Shaping a nanobody against a DUF2922 protein

How does a nanobody hold a surface that is mostly oily? The site on this DUF2922 domain-containing protein from Allisonella histaminiformans gathers leucine, isoleucine, methionine and valine from strands, a helix and loops, with polar groups scattered among them. Nonpolar surfaces need to meet closely enough to exclude water, while any polar group buried along the way needs a new partner.

The target sequence is: MAETKKLKMVFSTDANTHLNLTIPNPKEGLTLAGAREAATSMIPVLMTSKGAKAAALDRAVLVTTTEEELQ

The starting nanobody is: QVKLEESGGGSVQAGGSLRLSCAASGHIDFILAMGWFRQVPGKEREGVARIVVEQGATWYADSVRDRFTISQDNAKNTVYLQMNSLKLEDTAIYYCTLLELLLGGPLKLVHVWGQGTQVTVSS

Modelled complex:
């Protein structure tokens, strides 16, 4: 059984848009508190290609994909 | 550990051009941004240019806007700084920097710094 994990962080911007960041292979045990702490340091850096600046972390989602071959 | 190797510095006459390169190597978890700072001896480092890797968004200090261009080659974890119309005040040590999101335990954003490369602009 093949399994992959990604962390999707969704930030709101100062232009009422969203900025999505997808981080591959997060470690097990990641918590919302940990993601929020990291987001605080990331927000001053992140902006969209149109220049909108990240303002807050709206949500953090752990996406797990499982593939199983039919027999 | 991540290592940054800068190249492309040197001496040039005012009005000339230089292109700096910075390649990241070693074990890298996730690169959020790469960029350049510069430092004149006796002063604090100042930001010059930054690129947010996944979005491609660029930022420039006002003093270099329209003269410097940052670009990236993500296949090689490399950024470039094209410096045109160089002025005497651009003389400084230029440091490549990388903002890495460490994924091995708690998520943590860390700065990685190169050793710096000298740019000297003369009249």
């Amino acid at each position: 059984m093949a399994e992959t994990k990604k962390l999707k962080m969704v930030f709101s911007t100062d232009a009422n848009t969203h900025l999505n960041l997808t981080i591959p292979n997060p470690k097990e045990g990641l918590t919302l508190a940990g993601a929020r702490e990291a987001a605080t340091s990331m927000i001053p850096v992140l902006m969209t290609s149109k220049g909108a600046k990240a303002a807050a972390l709206d949500r953090a989602v752990l996406v797990t994909t499982t593939e199983e071959e039919l027999q | 550990q991540v290592k940054l190797e800068e190249s492309g510095g040197g001496s040039v006459q005012a009005g000339g051009s230089l292109r700096l390169s910075c390649a990241a190597s070693g074990h890298i978890d996730f690169i959020l941004a790469m960029g350049w700072f510069r430092q004149v001896p006796g002063k604090e480092r100042e930001g010059v240019a930054r690129i947010v890797v996944e979005q491609g968004a660029t930022w420039y200090a006002d003093s270099v806007r329209d003269r410097f261009t940052i670009s990236q080659d993500n296949a090689k974890n490399t950024v470039y700084l094209q410096m045109n119309s160089l002025k005497l005040e651009d003389t400084a040590i230029y440091y490549c920097t990388l903002l890495e999101l460490l994924l091995g335990g708690p998520l943590k954003l860390v700065h990685v710094w190169g050793q710096g490369t000298q740019v000297t602009v003369s009249s």

Every structure and binding verdict here is computed, and none is measured. Residues are numbered sequentially along each chain, without an antibody numbering scheme. Mutations are always in the nanobody, and each round is compared with the template, the best design so far.

At the outset, F30 and L32 in CDR1 cover the target strand around L21, with L32 also reaching the helix. CDR2 meets target L19, L21, V45 and M47. CDR3 lays a series of leucines against target I23, L30 and the helix from A38 to V45.

What does E54->Y + A57->S do in CDR2? Result: the pair is predicted to weaken binding. Y54 rests against target L21, as the glutamate does. S57 keeps the alanine's contact with target M47 and adds hydrogen bonds to the backbone of M47, T48 and S49. New hydrogen bonds need not be a net gain, perhaps because they replace bonds to water, though either mutation could be responsible. The template stays.

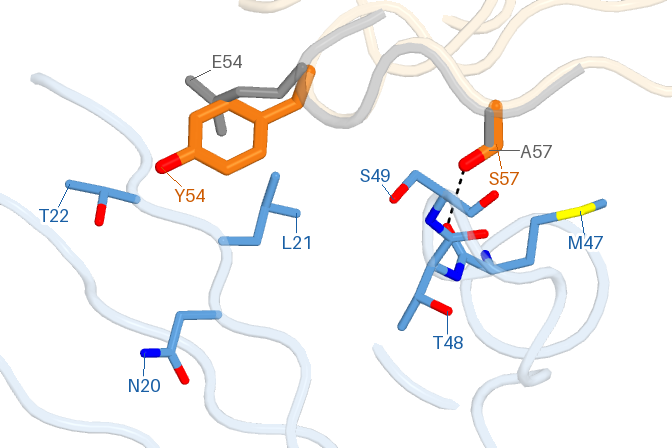
E54->Y + A57->S near target L21, M47, T48 and S49, with old side chains in gray, new ones in orange and target residues in blue. Each close-up shows one of several predicted models, with close polar atoms joined by dashes; the text follows the consensus of the predictions, so the two can differ.

How does the CDR3 mutation L109->I fare? Result: it is predicted to weaken binding greatly, and is dropped. Both isomers touch S41 and M42 on the target helix, but with isoleucine the nanobody's L101 loses its contact with M42. Isoleucine branches closer to the backbone, so the likely lesson is that shape matters here even when size and greasiness are unchanged.

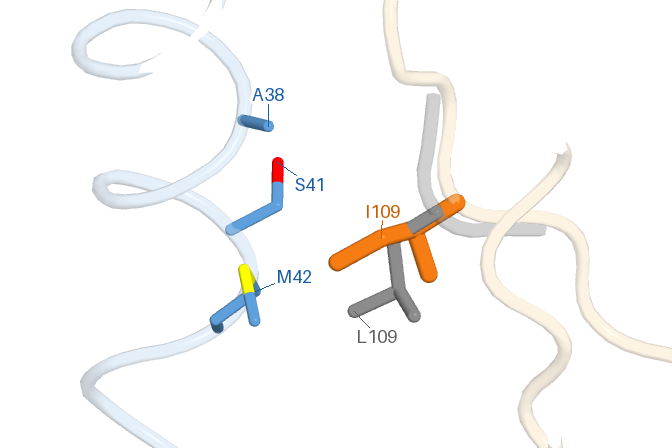
L109->I beside target A38, S41 and M42.

What happens with G56->R + G104->S? Result: predicted binding strengthens, and both mutations enter the template. Position 56 in CDR2 has no lasting target contact as glycine or arginine. In CDR3, G104 only grazes target K27, whereas S104 hydrogen-bonds to it through its own backbone. Replacing glycines may also steady the loops, but the two contributions cannot be separated.

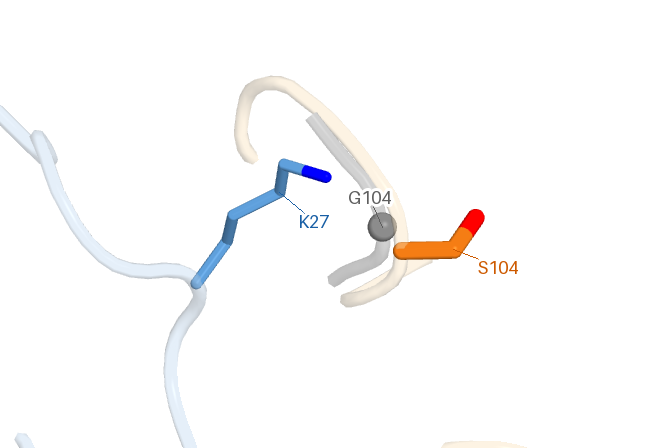
G104->S beside target K27.

Where does R56->G + A57->S + S104->G + H111->R lead? Result: the set is predicted to weaken binding, so it is discarded. Restoring G104 removes the hydrogen bond to target K27. S57 bonds to the target's M47 backbone but gives up the alanine's contact with T48. Position 56 and CDR3 position 111 have no stable contact before or after. Undoing the previous gain could be explanation enough, although S57 now appears in two losing sets.

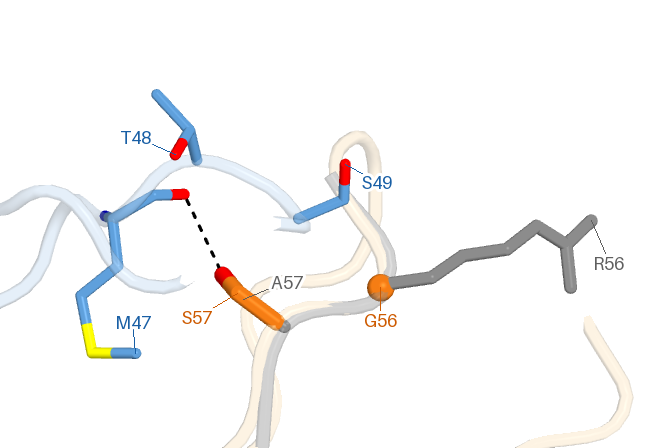
A57->S + R56->G near target M47, T48 and S49.

What about L99->W in CDR3? Result: this single mutation is predicted to strengthen binding, and it is carried forward. Tryptophan lies against target V45 just as leucine does, but its neighbours shift. The nanobody's R50 gains a hydrogen bond to the V45 backbone, V52 moves from target V45 to L46, and W59 meets target M47. The larger ring seems to help by settling CDR2 against the end of the helix and the loop beyond.

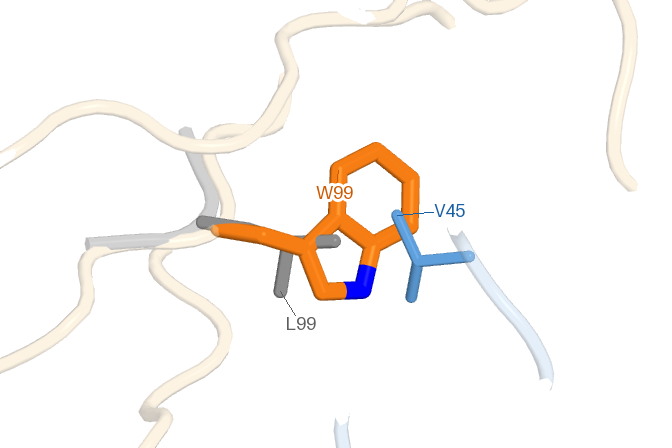
L99->W beside target V45.

Does T58->S in CDR2 alter anything? Result: predicted binding is about the same, and the template keeps threonine. Either residue merely brushes target M47, so the lost methyl group probably has little to do at the interface.

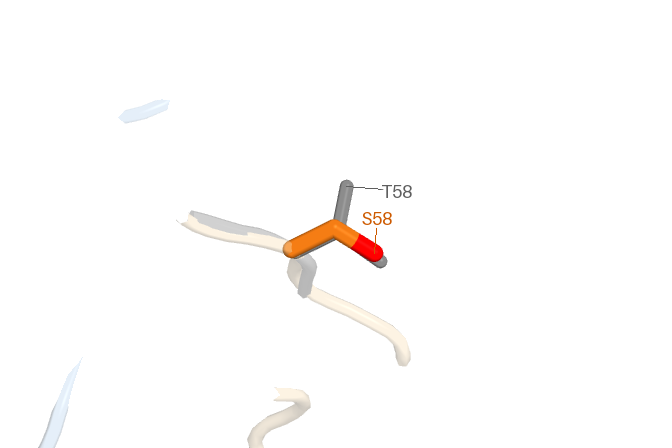
T58->S, with no target residue near enough to draw.

What comes of F30->W + R56->I + L107->E + L109->Y? Result: binding is predicted to weaken sharply, and none is kept. W30 retains target I23 and P24 but loses L21, as does the nanobody's L32. In CDR3, E107 abandons the leucine's contacts with target L30 and A38, while Y109 holds S41 but loses M42. I56 only skims target S49. Nonpolar contact disappears in several places at once, so no single mutation can take the blame.

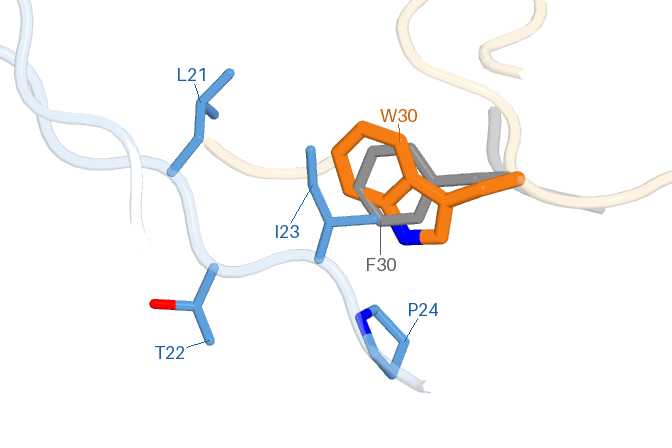
F30->W beside target L21, T22, I23 and P24.

How does the interface respond to R50->K + L109->F? Result: the prediction is for weaker binding, leaving the template as it is. K50 in CDR2 preserves the hydrogen bond to the target's V45 backbone but loses the arginine's packing against that residue. F109 adds V45 to its contacts with S41 and M42. The nanobody's V52 trades target L46 for M47, and Q55 reaches T48. The ring touches more of the helix, yet the pair may displace a better arrangement.

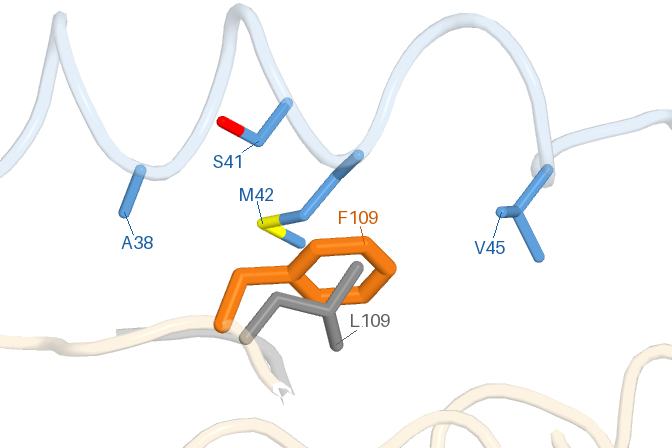
L109->F beside target A38, S41, M42 and V45.

What is the effect of L103->Y in CDR3? Result: it leaves predicted binding essentially unchanged and is not adopted. Leucine touches only target I23, while tyrosine extends to P24 and N25. The nanobody's L107 also picks up target M9, but F30 loses I23. The gains and the loss plausibly cancel.

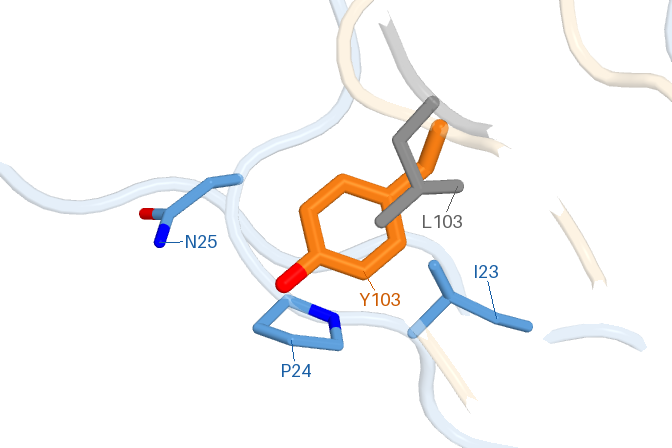
L103->Y beside target I23, P24 and N25.

What follows from E54->Q + E100->Y + G105->L + H111->E? Result: together they are predicted to strengthen binding, and all four join the template. Q54 keeps target L21, adds contact with T22 and hydrogen-bonds to the T22 backbone. An amide can donate a hydrogen bond as well as accept one, which suits the edge of a strand. In CDR3, where G105 hardly reaches target K27, L105 nestles against K27, G29 and L30. Positions 100 and 111 have no persistent contact either way. Q54 and L105 are the likeliest contributors, but neither is tested alone.

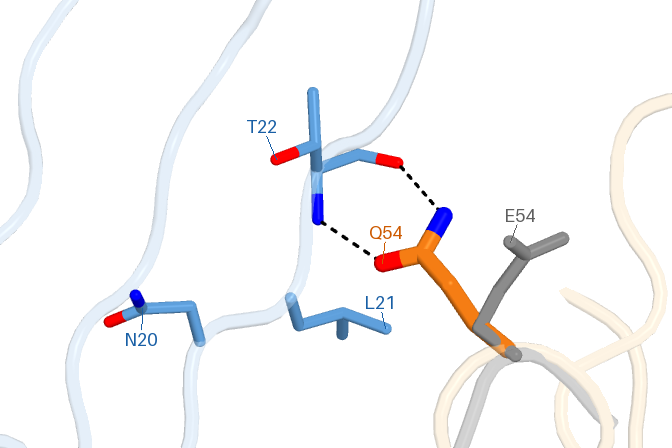
E54->Q beside target N20, L21 and T22.

How does F30->Y + S104->R + L107->G + L109->I turn out? Result: predicted binding weakens by a wide margin, and the set is rejected. Y30 keeps target L21 and P24 but loses I23. G107 replaces the leucine's contact with target A38 with faint touches along the helix. I109 still meets S41 and M42, and position 104 only grazes K27 as serine or arginine. Although the nanobody's P106 gains target K27, L105 loses K27 and G29, and R50 loses its bond to V45. I109, already costly alone, is a natural suspect.

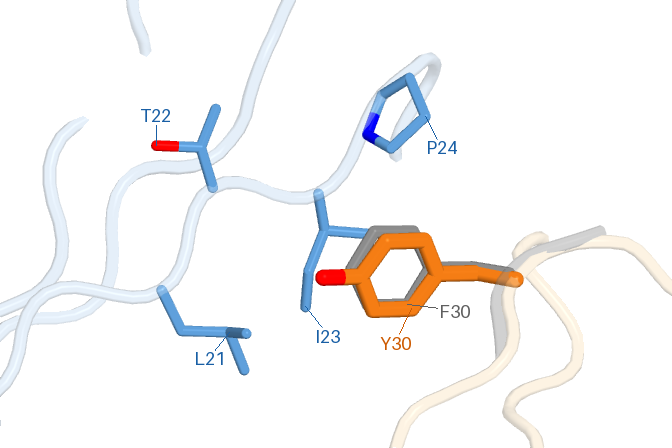
F30->Y beside target L21, T22, I23 and P24.

What does T58->R bring? Result: binding is predicted to stay much as it is, so threonine remains. Arginine, like threonine and serine, makes only glancing contact with target M47. Tolerance of such different side chains suggests that this position lies outside the working interface.

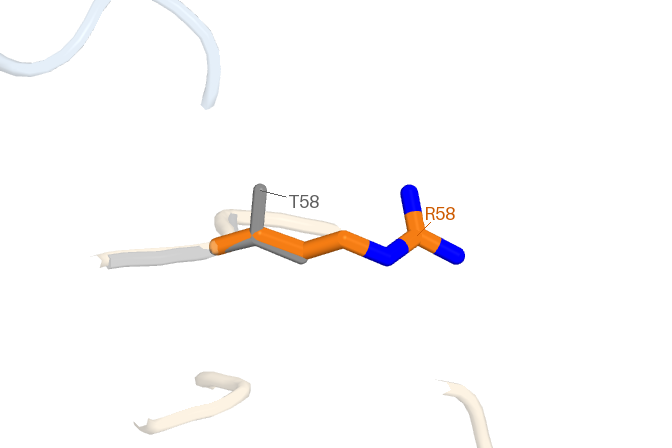
T58->R, with no target residue within drawing distance.

And F30->Y + R50->Y + R56->G + L109->V? Result: this combination is predicted to weaken binding and is set aside. Y30 now keeps all the phenylalanine's contacts and adds target T22. Y50 touches target V45 and M47 but lacks the arginine's backbone hydrogen bond. G56 loses a slight touch on target S49, and V109 keeps S41 and M42. Elsewhere, the nanobody's L107 regains target L30, but L32 loses L21 and L46, and Q54 loses L21. Those losses may outweigh what the tyrosines add.

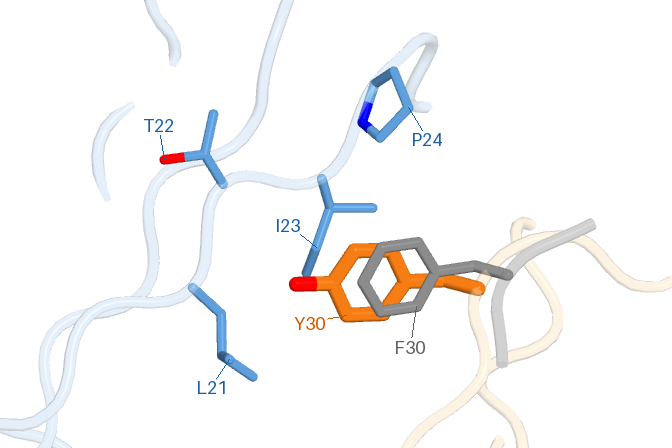
F30->Y near target L21, T22, I23 and P24.

What happens on making V52->D + S104->Q? Result: weaker binding is predicted, and the template stands. V52 in CDR2 sits against target L46, whereas D52 contacts M47 and hydrogen-bonds to its backbone. Q104 skims target K27, like the serine. The nanobody's F30 and Q55 gain target T22 and M47 respectively, but Q54 loses its contact and bond with T22, and A57 loses T48. A charge in this oily spot may unsettle CDR2, though the aspartate is not tested alone.

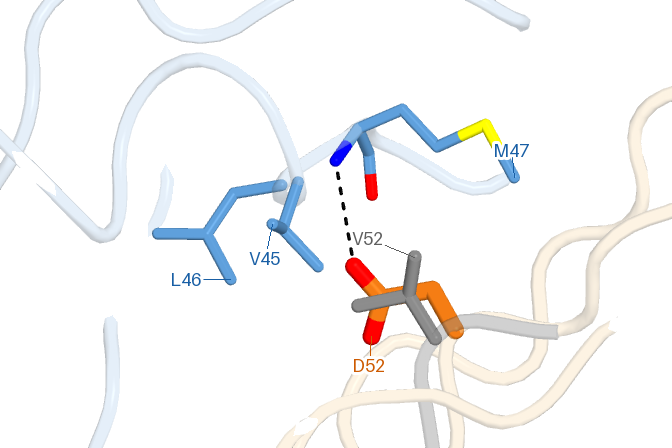
V52->D beside target V45, L46 and M47.

What is the verdict on F30->I + Q54->L + Q55->G + W99->H? Result: the four are predicted to weaken binding severely, and are left behind. I30 holds only target I23, losing L21 and P24. L54 keeps L21 but loses T22 and its hydrogen bond. In the template, Q55 touches target L19 and bonds to the N20 backbone, while G55 just brushes S49. H99 still meets target V45, but the nanobody's R50 loses both its contact and its bond there. That fits the idea that tryptophan supports R50, although much else changes too.

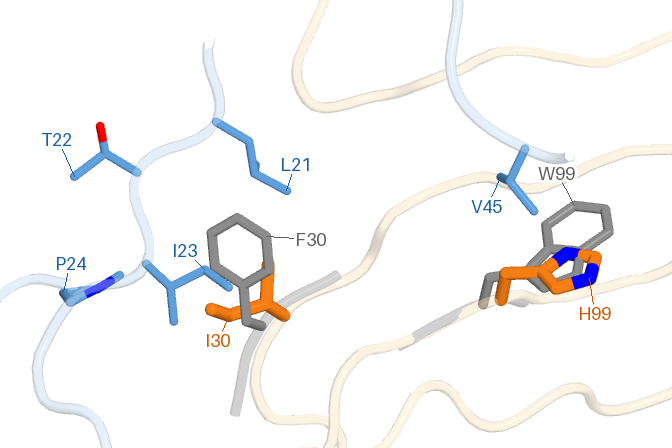
F30->I + W99->H near target L21, T22, I23, P24 and V45.

How does L32->I in CDR1 compare? Result: predicted binding holds about level, and leucine stays. Isoleucine keeps target L21 and M42 but lets go of V45 and L46, while the nanobody's L107 gains target L30. The contacts do not clearly explain why this swap is tolerated when the same one at 109 is not.

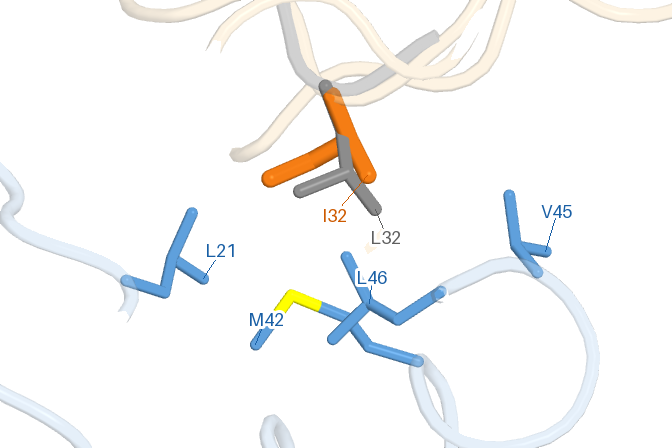
L32->I among target L21, M42, V45 and L46.

What does L101->D do in CDR3? Result: the mutation is predicted to weaken binding and is not kept. Leucine bridges target I23 and M42, linking strand and helix, whereas aspartate makes no lasting contact. The nanobody's L103 gains target P24, apparently too little to compensate. A short, charged side chain probably prefers water to these nonpolar partners.

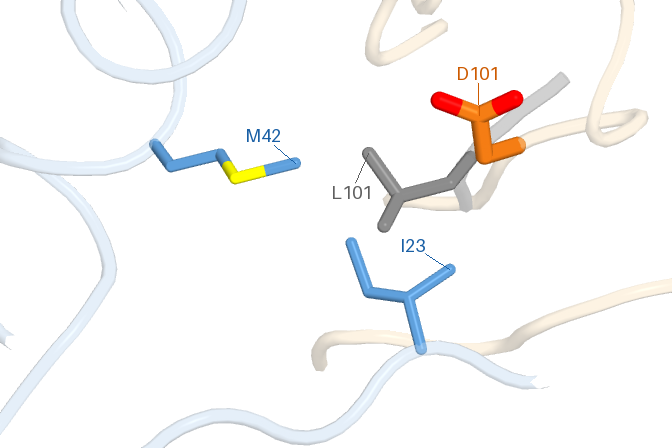
L101->D beside target I23 and M42.

The best design carries E54->Q + G56->R + L99->W + E100->Y + G104->S + G105->L + H111->E. It is predicted to bind far more strongly than the starting nanobody, and its interface is modelled with confidence.

Its sequence is: QVKLEESGGGSVQAGGSLRLSCAASGHIDFILAMGWFRQVPGKEREGVARIVVQQRATWYADSVRDRFTISQDNAKNTVYLQMNSLKLEDTAIYYCTLWYLLLSLPLKLVEVWGQGTQVTVSS

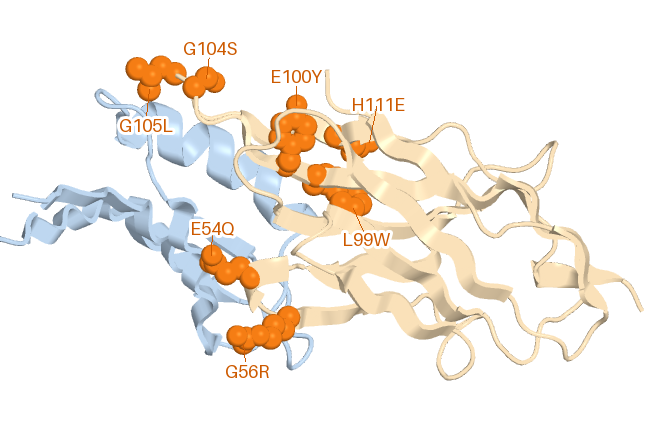
The final complex, with the target in pale blue, the nanobody in pale orange and side chains that differ from the start as orange spheres.

So what does this target want? The predictions favor well-fitted nonpolar side chains over its L21, I23, M42 and V45, supplied by the nanobody's F30, L32, W99, L101 and L109. Single mutations give the firmest evidence: tryptophan over leucine at 99, leucine over aspartate at 101, and leucine over isoleucine at 109. Evidence from combined mutations also favors keeping F30, V52 against target L46, and leucines at 105 and 107 against the K27 to L30 loop and A38.

Around that core, the favored design has long polar side chains that reach the target's backbone: R50 to V45, Q54 to T22 and Q55 to N20. Position 58 is permissive, while isoleucine at 32 and tyrosine at 103 are tolerated. The predictions argue against acidic residues in the oily patch, against replacing L109, and against assuming that an extra contact or hydrogen bond helps without checking what its neighbours lose.